# Substitutions in a minibinder against a P27 family phage terminase small subunit

The target is a P27 family phage terminase small subunit from Burkholderiales.

Target sequence: MKKSDPRPPAHLSAAAKKLWAKLLDDYALDDAAGQLLLQSACEAYDRLQEARRVLDKEGAVVKDRWGQAKPHPAAGIERDARSQMHSALRLMKLAPGDLGGD

Starting minibinder: SEEEEIEELKEEIEELKEEFEETIDEMEEKKKELDFDNQSYEDLFEDFLEVVKLYFKANKIKAEIFKLRRKVRKLKKKLQ

The two are predicted to dock like this:
């Protein structure tokens, strides 16, 4: 990672930080909007991973103190993280018109 | 000569424009393959990363095109 390159946010997983460094090294990441979208997607991935770990351990359905079945709270966190990741990706778009006229 | 250099740069710009469009097409096709609702998180992250790589590749091509356009403008000024 070059000395002047933006640093990955400290809270990202080690895997996400390595990807950040690789992308900066291999590509010109001068686009601050693209960097923020990448950060948002990596944050969502980290939350998704943790929610899935919890669900795999505890199951998707839990019981309240009265014995009534309800969705595990992590299922909502997983859905929201997947949606955040999808939204970040949809905003990563370019069109031939972005080159402007000659 | 400056005239020859300008023409070579214009040809390179056209080649980069074609690569830019091809990269965008590949990126949009890969986006269609993603299933954010149902893919495992490991597979989703891997496929997401392929889209990210294409997005930044396209931005790199765009930056190179603008760099070459500036060179052409500078050379044209020398000829005036």
């Amino acid at each position: 990672m070059k000395k002047s390159d933006p640093r990955p946010p400290a809270h990202l997983s080690a895997a996400a930080k390595k990807l950040w460094a690789k992308l900066l090294d291999d590509y010109a990441l001068d686009d601050a909007a693209g960097q923020l979208l990448l950060q948002s997607a990596c944050e969502a991935y980290d939350r998704l991973q943790e929610a899935r770990r919890v669900l795999d351990k505890e199951g998707a359905v839990v019981k309240d103190r009265w014995g009534q079945a309800k969705p595990h709270p992590a299922a909502g966190i997983e859905r929201d993280a997947r949606s955040q990741m999808h939204s970040a990706l949809r905003l990563m778009k370019l069109a031939p018109g972005d080159l402007g006229g000659d | 000569s400056e005239e020859e250099e300008i023409e070579e740069l214009k040809e390179e710009i056209e080649e980069l424009k074609e690569e830019f469009e091809e990269t965008i097409d590949e990126m949009e096709e890969k986006k269609k393959e993603l299933d954010f609702d149902n893919q495992s998180y490991e597979d989703l992250f891997e496929d997401f990363l392929e889209v990210v790589k294409l997005y930044f590749k396209a931005n790199k091509i765009k930056a190179e095109i603008f760099k070459l356009r500036r060179k052409v403008r500078k050379l044209k000024k020398k000829l005036q």

Every structure and every effect on binding described here is a computed prediction, not a measurement.

## 1. I24V

In the binder's first helix, I24 rests against target L94 and A95. Shortening it to valine leaves predicted affinity about the same. V24 keeps L94 but loses A95, which suggests that the extra methyl group contributes little. The starting design remains the parent.

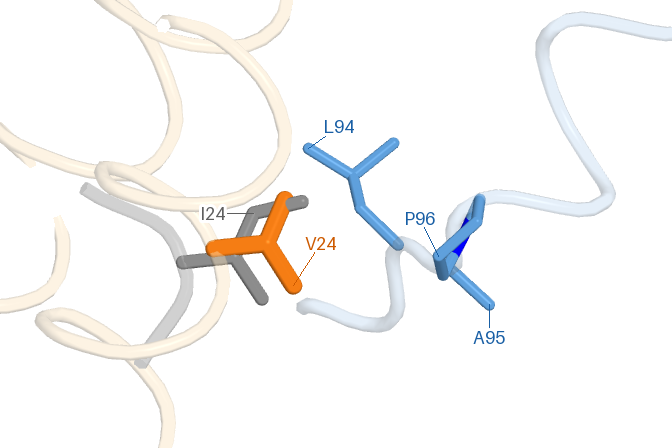
I24V beside target L94, A95 and P96, with the old side chain gray, the new one orange and target residues blue. In every panel, a dashed line is a polar contact in that particular model; the text counts only contacts that most of the models share.

## 2. F36L

F36, in the loop between the binder's helices, touches target M85, H86 and L89, and its backbone hydrogen-bonds to R82. With leucine, predicted affinity is essentially unchanged. L36 preserves all these contacts, so an aliphatic side chain seems adequate in this parent, which is retained.

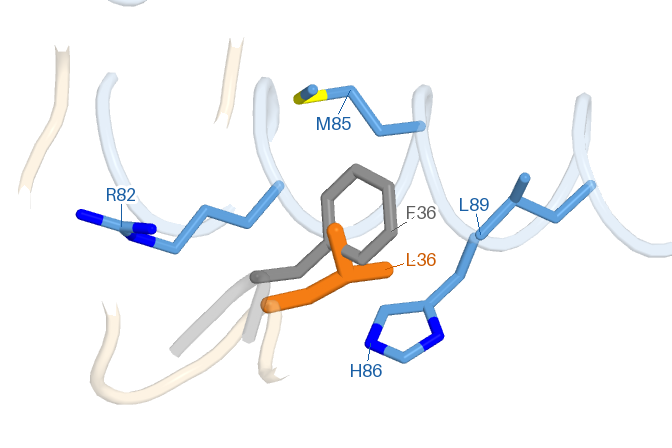
F36L with target R82, M85, H86 and L89.

## 3. D35E

The binder's loop residue D35 has no steady contact with the target. Lengthening it by one methylene is predicted to weaken binding sharply, and the complex can no longer be modelled reliably. Interface contacts do not explain this, though aspartate may help shape the loop. The parent keeps D35.

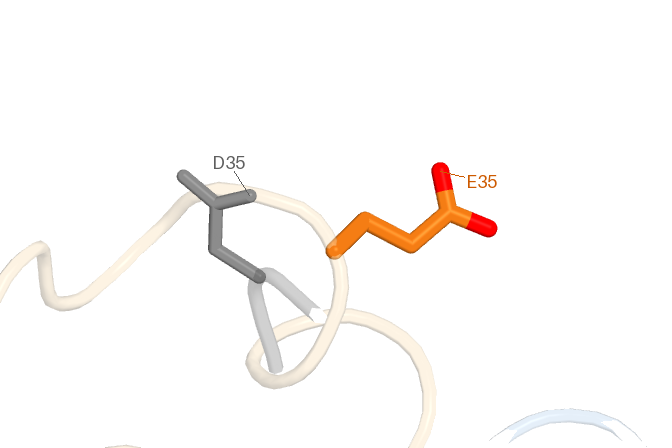
D35E with the variant overlaid on the parent's pose and no target residue near enough to draw.

## 4. Q39M

Also in the binder's loop, Q39 hydrogen-bonds through its backbone to target R82. Methionine makes no appreciable difference to predicted affinity. The bond persists, as is plausible for an interaction that needs no side chain, and the parent stands.

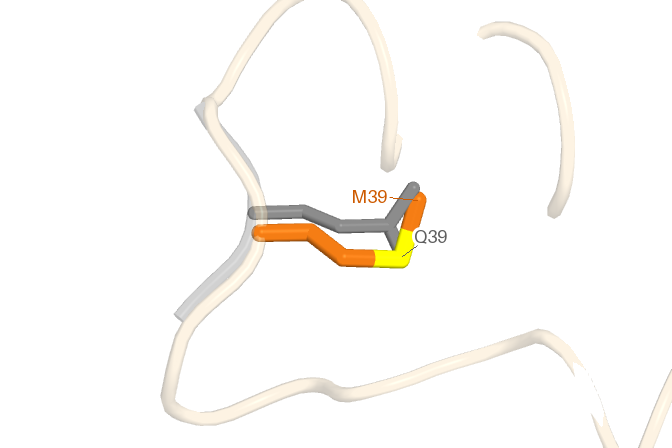
Q39M with the parent overlaid on the new pose and no target residue near enough to draw.

## 5. R69K

R69, on the binder's second helix, forms a salt bridge with target D102 and a hydrogen bond to the L99 backbone. Predicted affinity holds steady with lysine. K69 retains only the hydrogen bond, so the salt bridge at the target's tail appears dispensable. The substitution is not adopted.

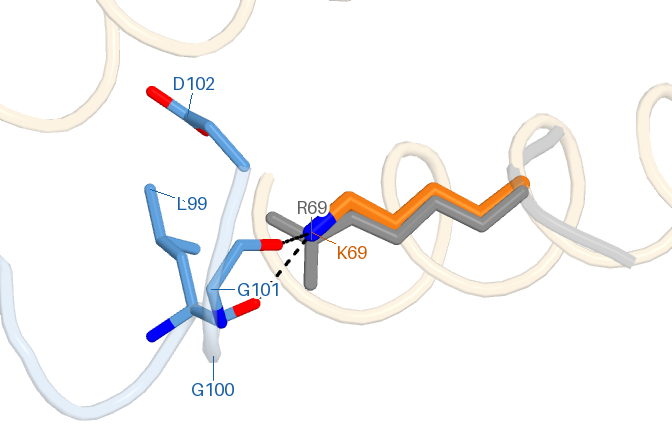
R69K near target L99, G100, G101 and D102.

## 6. A58Y

A58, on the binder's second helix, only grazes target L94. Tyrosine here is predicted to weaken binding. Its ring reaches L94, but binder K17, F20 and E21 lose their respective contacts with target L99, L94 and P96. The added bulk may displace this stretch of the target, and alanine stays.

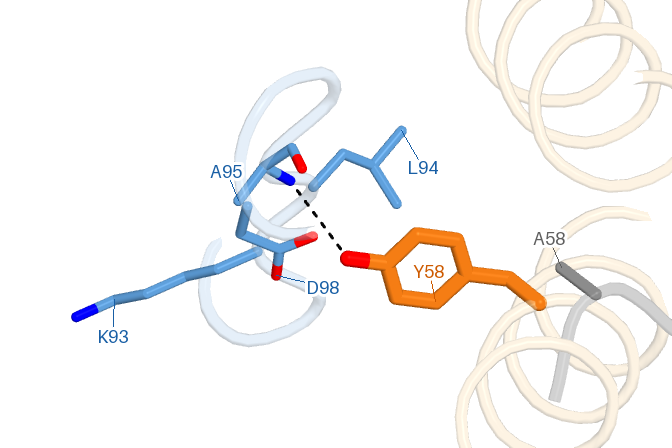
A58Y among target K93, L94, A95 and D98.

## 7. F36W

This design enlarges the binder's loop phenylalanine, which lies against target M85, H86 and L89. Predicted affinity is comparable to the parent's. W36 trades L89 for side-chain contact with R82, and binder E42 gains a salt bridge to target R52. These shifts apparently bring no net benefit, so F36 remains.

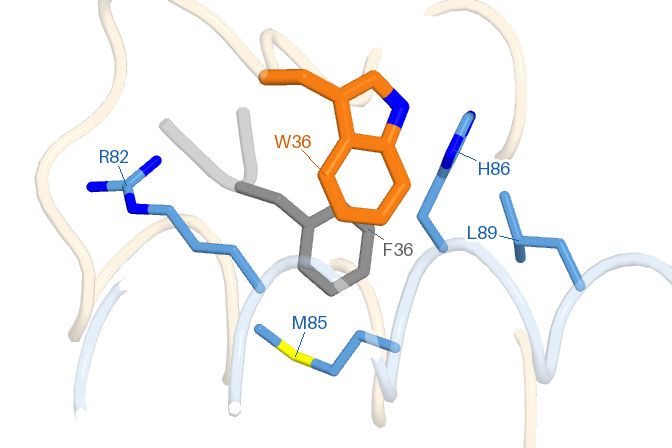
F36W alongside target R82, M85, H86 and L89.

## 8. F66Y

On the binder's second helix, F66 contacts target L99. Adding a hydroxyl has little effect on predicted affinity. Y66 keeps L99 and hydrogen-bonds to the target's D98 backbone, but such a bond may merely replace one made with water. The parent is unchanged.

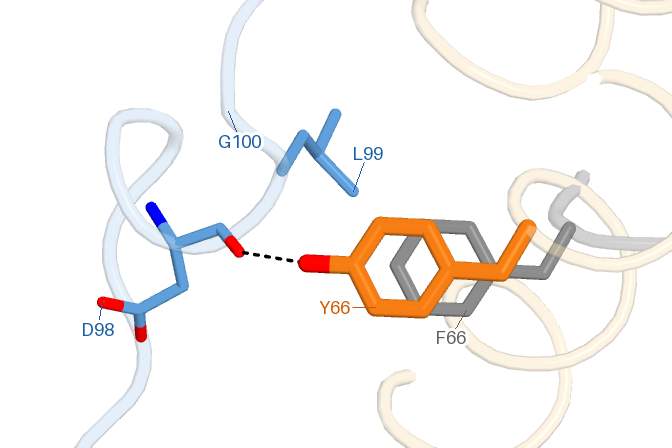
F66Y next to target D98, L99 and G100.

## 9. F48I

F48 projects from the binder's second helix onto target A41, M85 and L89. Predicted affinity is far lower with isoleucine, and no dependable binding mode emerges. A shorter, branched side chain probably cannot fill this hydrophobic site. The substitution is dropped.

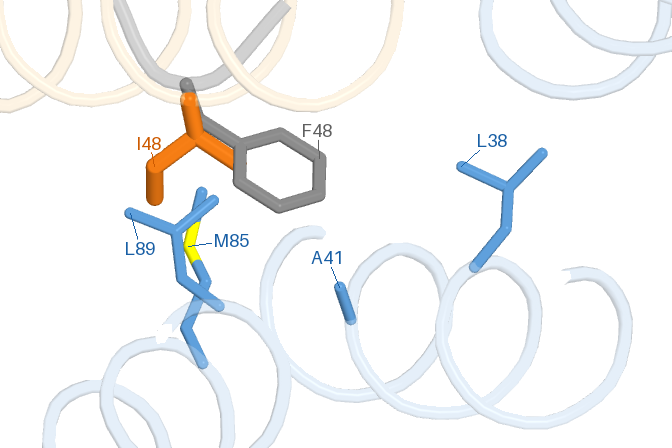
F48I with the variant overlaid on the parent's pose, near target L38, A41, M85 and L89.

## 10. Y55L

Y55, further along the same binder helix, touches target M92 and L94 and hydrogen-bonds to D31. Leucine is predicted to weaken binding greatly, leaving the binder's placement uncertain. Ring and hydroxyl disappear together, so either could account for the loss. The parent keeps its tyrosine.

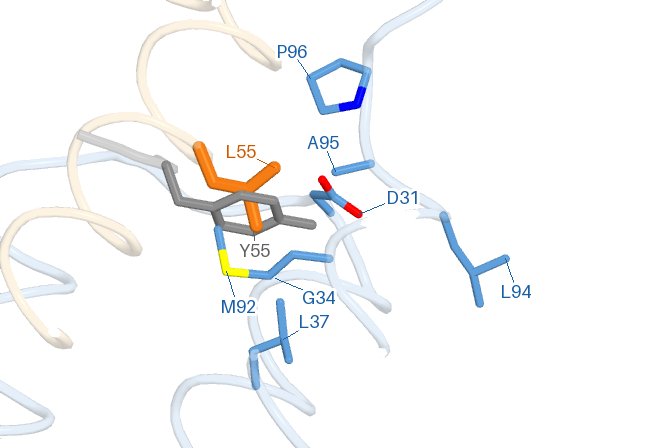
Y55L with target D31, L37, M92 and L94 among the surrounding residues.

## 11. A58N

Asparagine replaces binder A58, which only brushes target L94. Predicted affinity is lower, and the modelled arrangement is unreliable. Since both tyrosine and asparagine fare worse than alanine, the position seems to suit a small, nonpolar residue. A58 is retained.

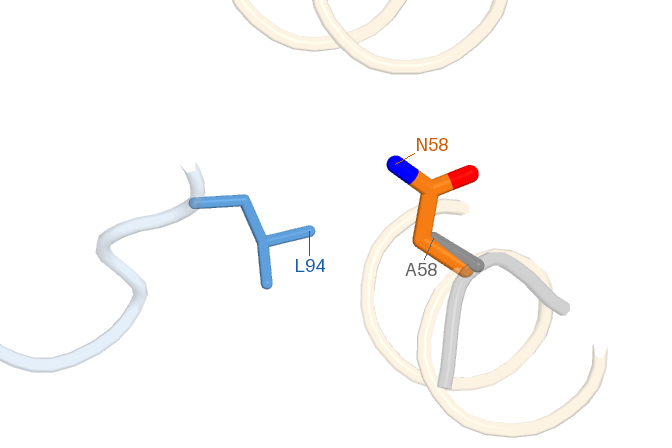
A58N beside target L94.

## 12. F48A

This substitution removes the binder ring that meets target A41, M85 and L89. It is predicted to weaken binding severely, again without a trustworthy model of the complex. Together with F48I, this suggests that the site needs a large side chain. The parent stays as it is.

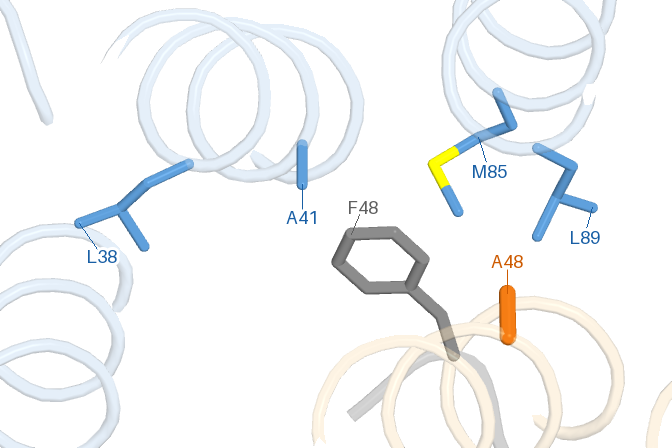
F48A near target L38, A41, M85 and L89.

## 13. F48W

Tryptophan now takes the place of binder F48 against target A41, M85 and L89. Predicted affinity is much higher. W48 keeps A41 and M85, exchanges L89 for S40, and hydrogen-bonds to the M85 backbone. Nearby, binder F45 gains target A44 and L48.

The indole probably fills the site more completely while offering an NH donor that phenylalanine, isoleucine and alanine all lack. This design becomes the parent.

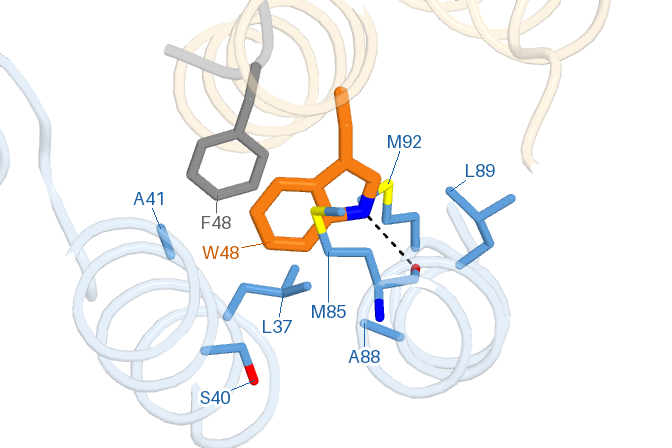
F48W surrounded by target residues including S40, A41, M85, L89 and M92.

## 14. E21K

E21, on the binder's first helix, touches target P96. Reversing its charge leaves predicted affinity roughly where it was. K21 makes the same contact, which probably depends on the aliphatic stem that both residues share. The F48W design remains the parent.

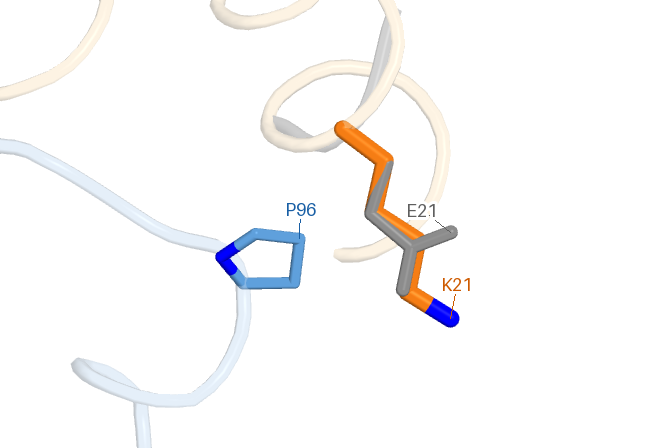
E21K beside target P96.

## 15. Y41S

Near the start of the binder's second helix, Y41 now lies against target L48, E78 and R82. Serine is predicted to strengthen binding. S41 still touches L48 and E78 and gains hydrogen bonds to E78 and R82, while binder W48 picks up target M92.

A compact hydroxyl-bearing residue seems to fit this charged pair better than a bulky ring does. The F48W/Y41S design is the new parent.

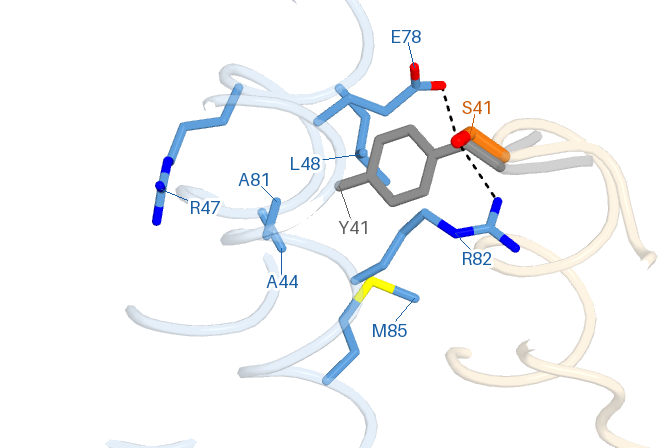
Y41S with nearby target residues including L48, E78, R82 and M85.

## 16. F45I

F45, on the binder's second helix, covers target A44, Y45, L48 and M85. With isoleucine, predicted affinity is lower. I45 keeps target Y45 and L48 and adds Q49, but gives up A44 and M85. The ring likely spans the two target helices more effectively, and it stays in the parent.

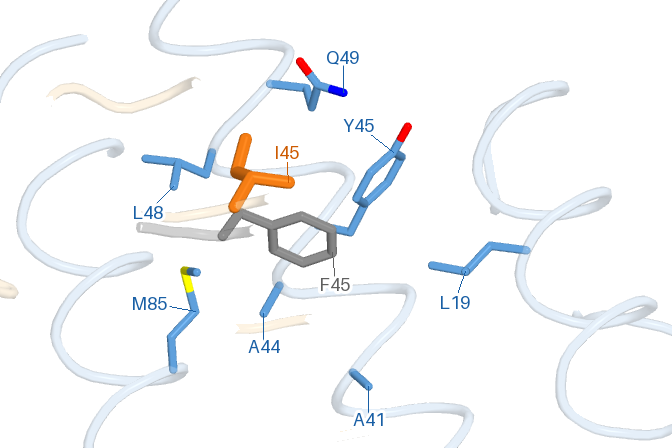
F45I among target A44, Y45, L48, Q49 and M85.

## 17. F36L

Leucine again replaces binder F36, which still touches target M85, H86 and L89, this time in the F48W/Y41S parent. The substitution is predicted to weaken binding. L36 keeps H86 and the backbone bond to R82, but loses M85 and L89.

In design 2 it held both, so the binder may now sit where leucine cannot reach them. A neutral substitution need not stay neutral when the parent changes. F36 is kept.

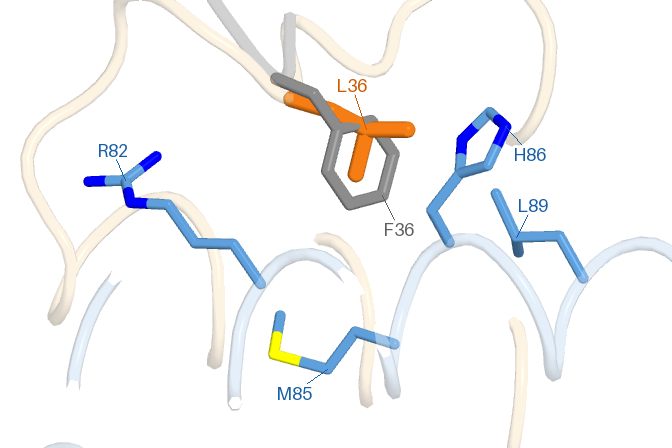
F36L in the F48W/Y41S parent, with target R82, M85, H86 and L89.

## 18. K31E

K31, late in the binder's first helix, touches target M92 and hydrogen-bonds to its backbone. Glutamate gives a lower predicted affinity. E31 gains L89 and a salt bridge to K93 but loses M92, and binder Y55 loses a hydrogen bond to the target's L91 backbone.

Lysine can donate to a backbone carbonyl whereas a carboxylate cannot, and the new ion pair apparently fails to compensate. The parent retains K31.

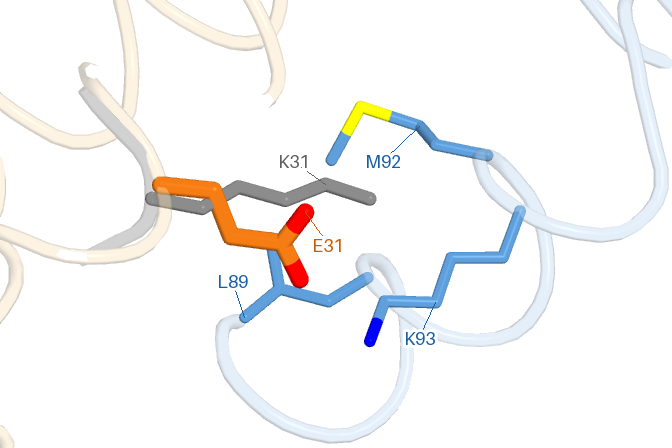
K31E near target L89, M92 and K93.

## 19. S41A

Binder S41 touches target L48 and E78 and hydrogen-bonds to E78 and R82. Removing its hydroxyl is predicted to weaken binding. The alanine still touches E78 but loses L48 and both bonds. Serine's advantage over tyrosine therefore seems to involve a well-placed hydroxyl as well as small size. S41 stays.

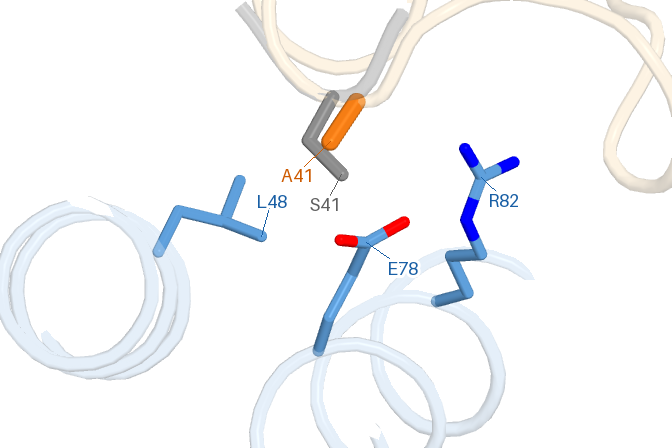
S41A with target L48, E78 and R82.

## The final design and what the target favors

The best design carries F48W/Y41S. Its interface is modelled with confidence, and its predicted affinity is far higher than that of the starting design.

Final sequence: SEEEEIEELKEEIEELKEEFEETIDEMEEKKKELDFDNQSSEDLFEDWLEVVKLYFKANKIKAEIFKLRRKVRKLKKKLQ

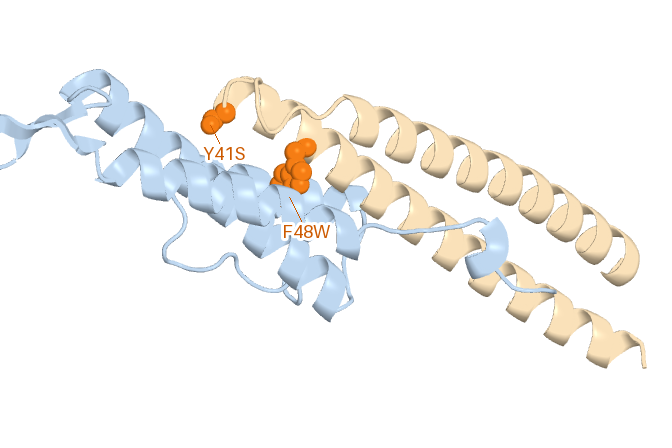
The whole final complex, with the target pale blue, the binder pale orange and the side chains of W48 and S41 as orange spheres.

The predictions favor a row of aromatic residues on the binder's second helix. Position 48 does best with tryptophan, which contacts target A41, M85 and M92 and hydrogen-bonds to the M85 backbone. It is flanked by binder F45, over target A44, Y45, L48 and M85, and binder Y55, against target L37, M92 and L94. In the loop, binder F36 covers target M85, H86 and L89.

Around this core, the models prefer a small hydroxyl at binder position 41, facing target E78 and R82, and a donor such as lysine at binder position 31, facing the target's M92 backbone. Binder positions 21, 24, 39, 66 and 69 each tolerate the one substitution tried, with no clear predicted gain.

The predictions argue against replacing the binder's aromatic core with smaller aliphatic residues, enlarging A58, making position 31 acidic, or lengthening D35, even though that loop residue has no steady contact with the target.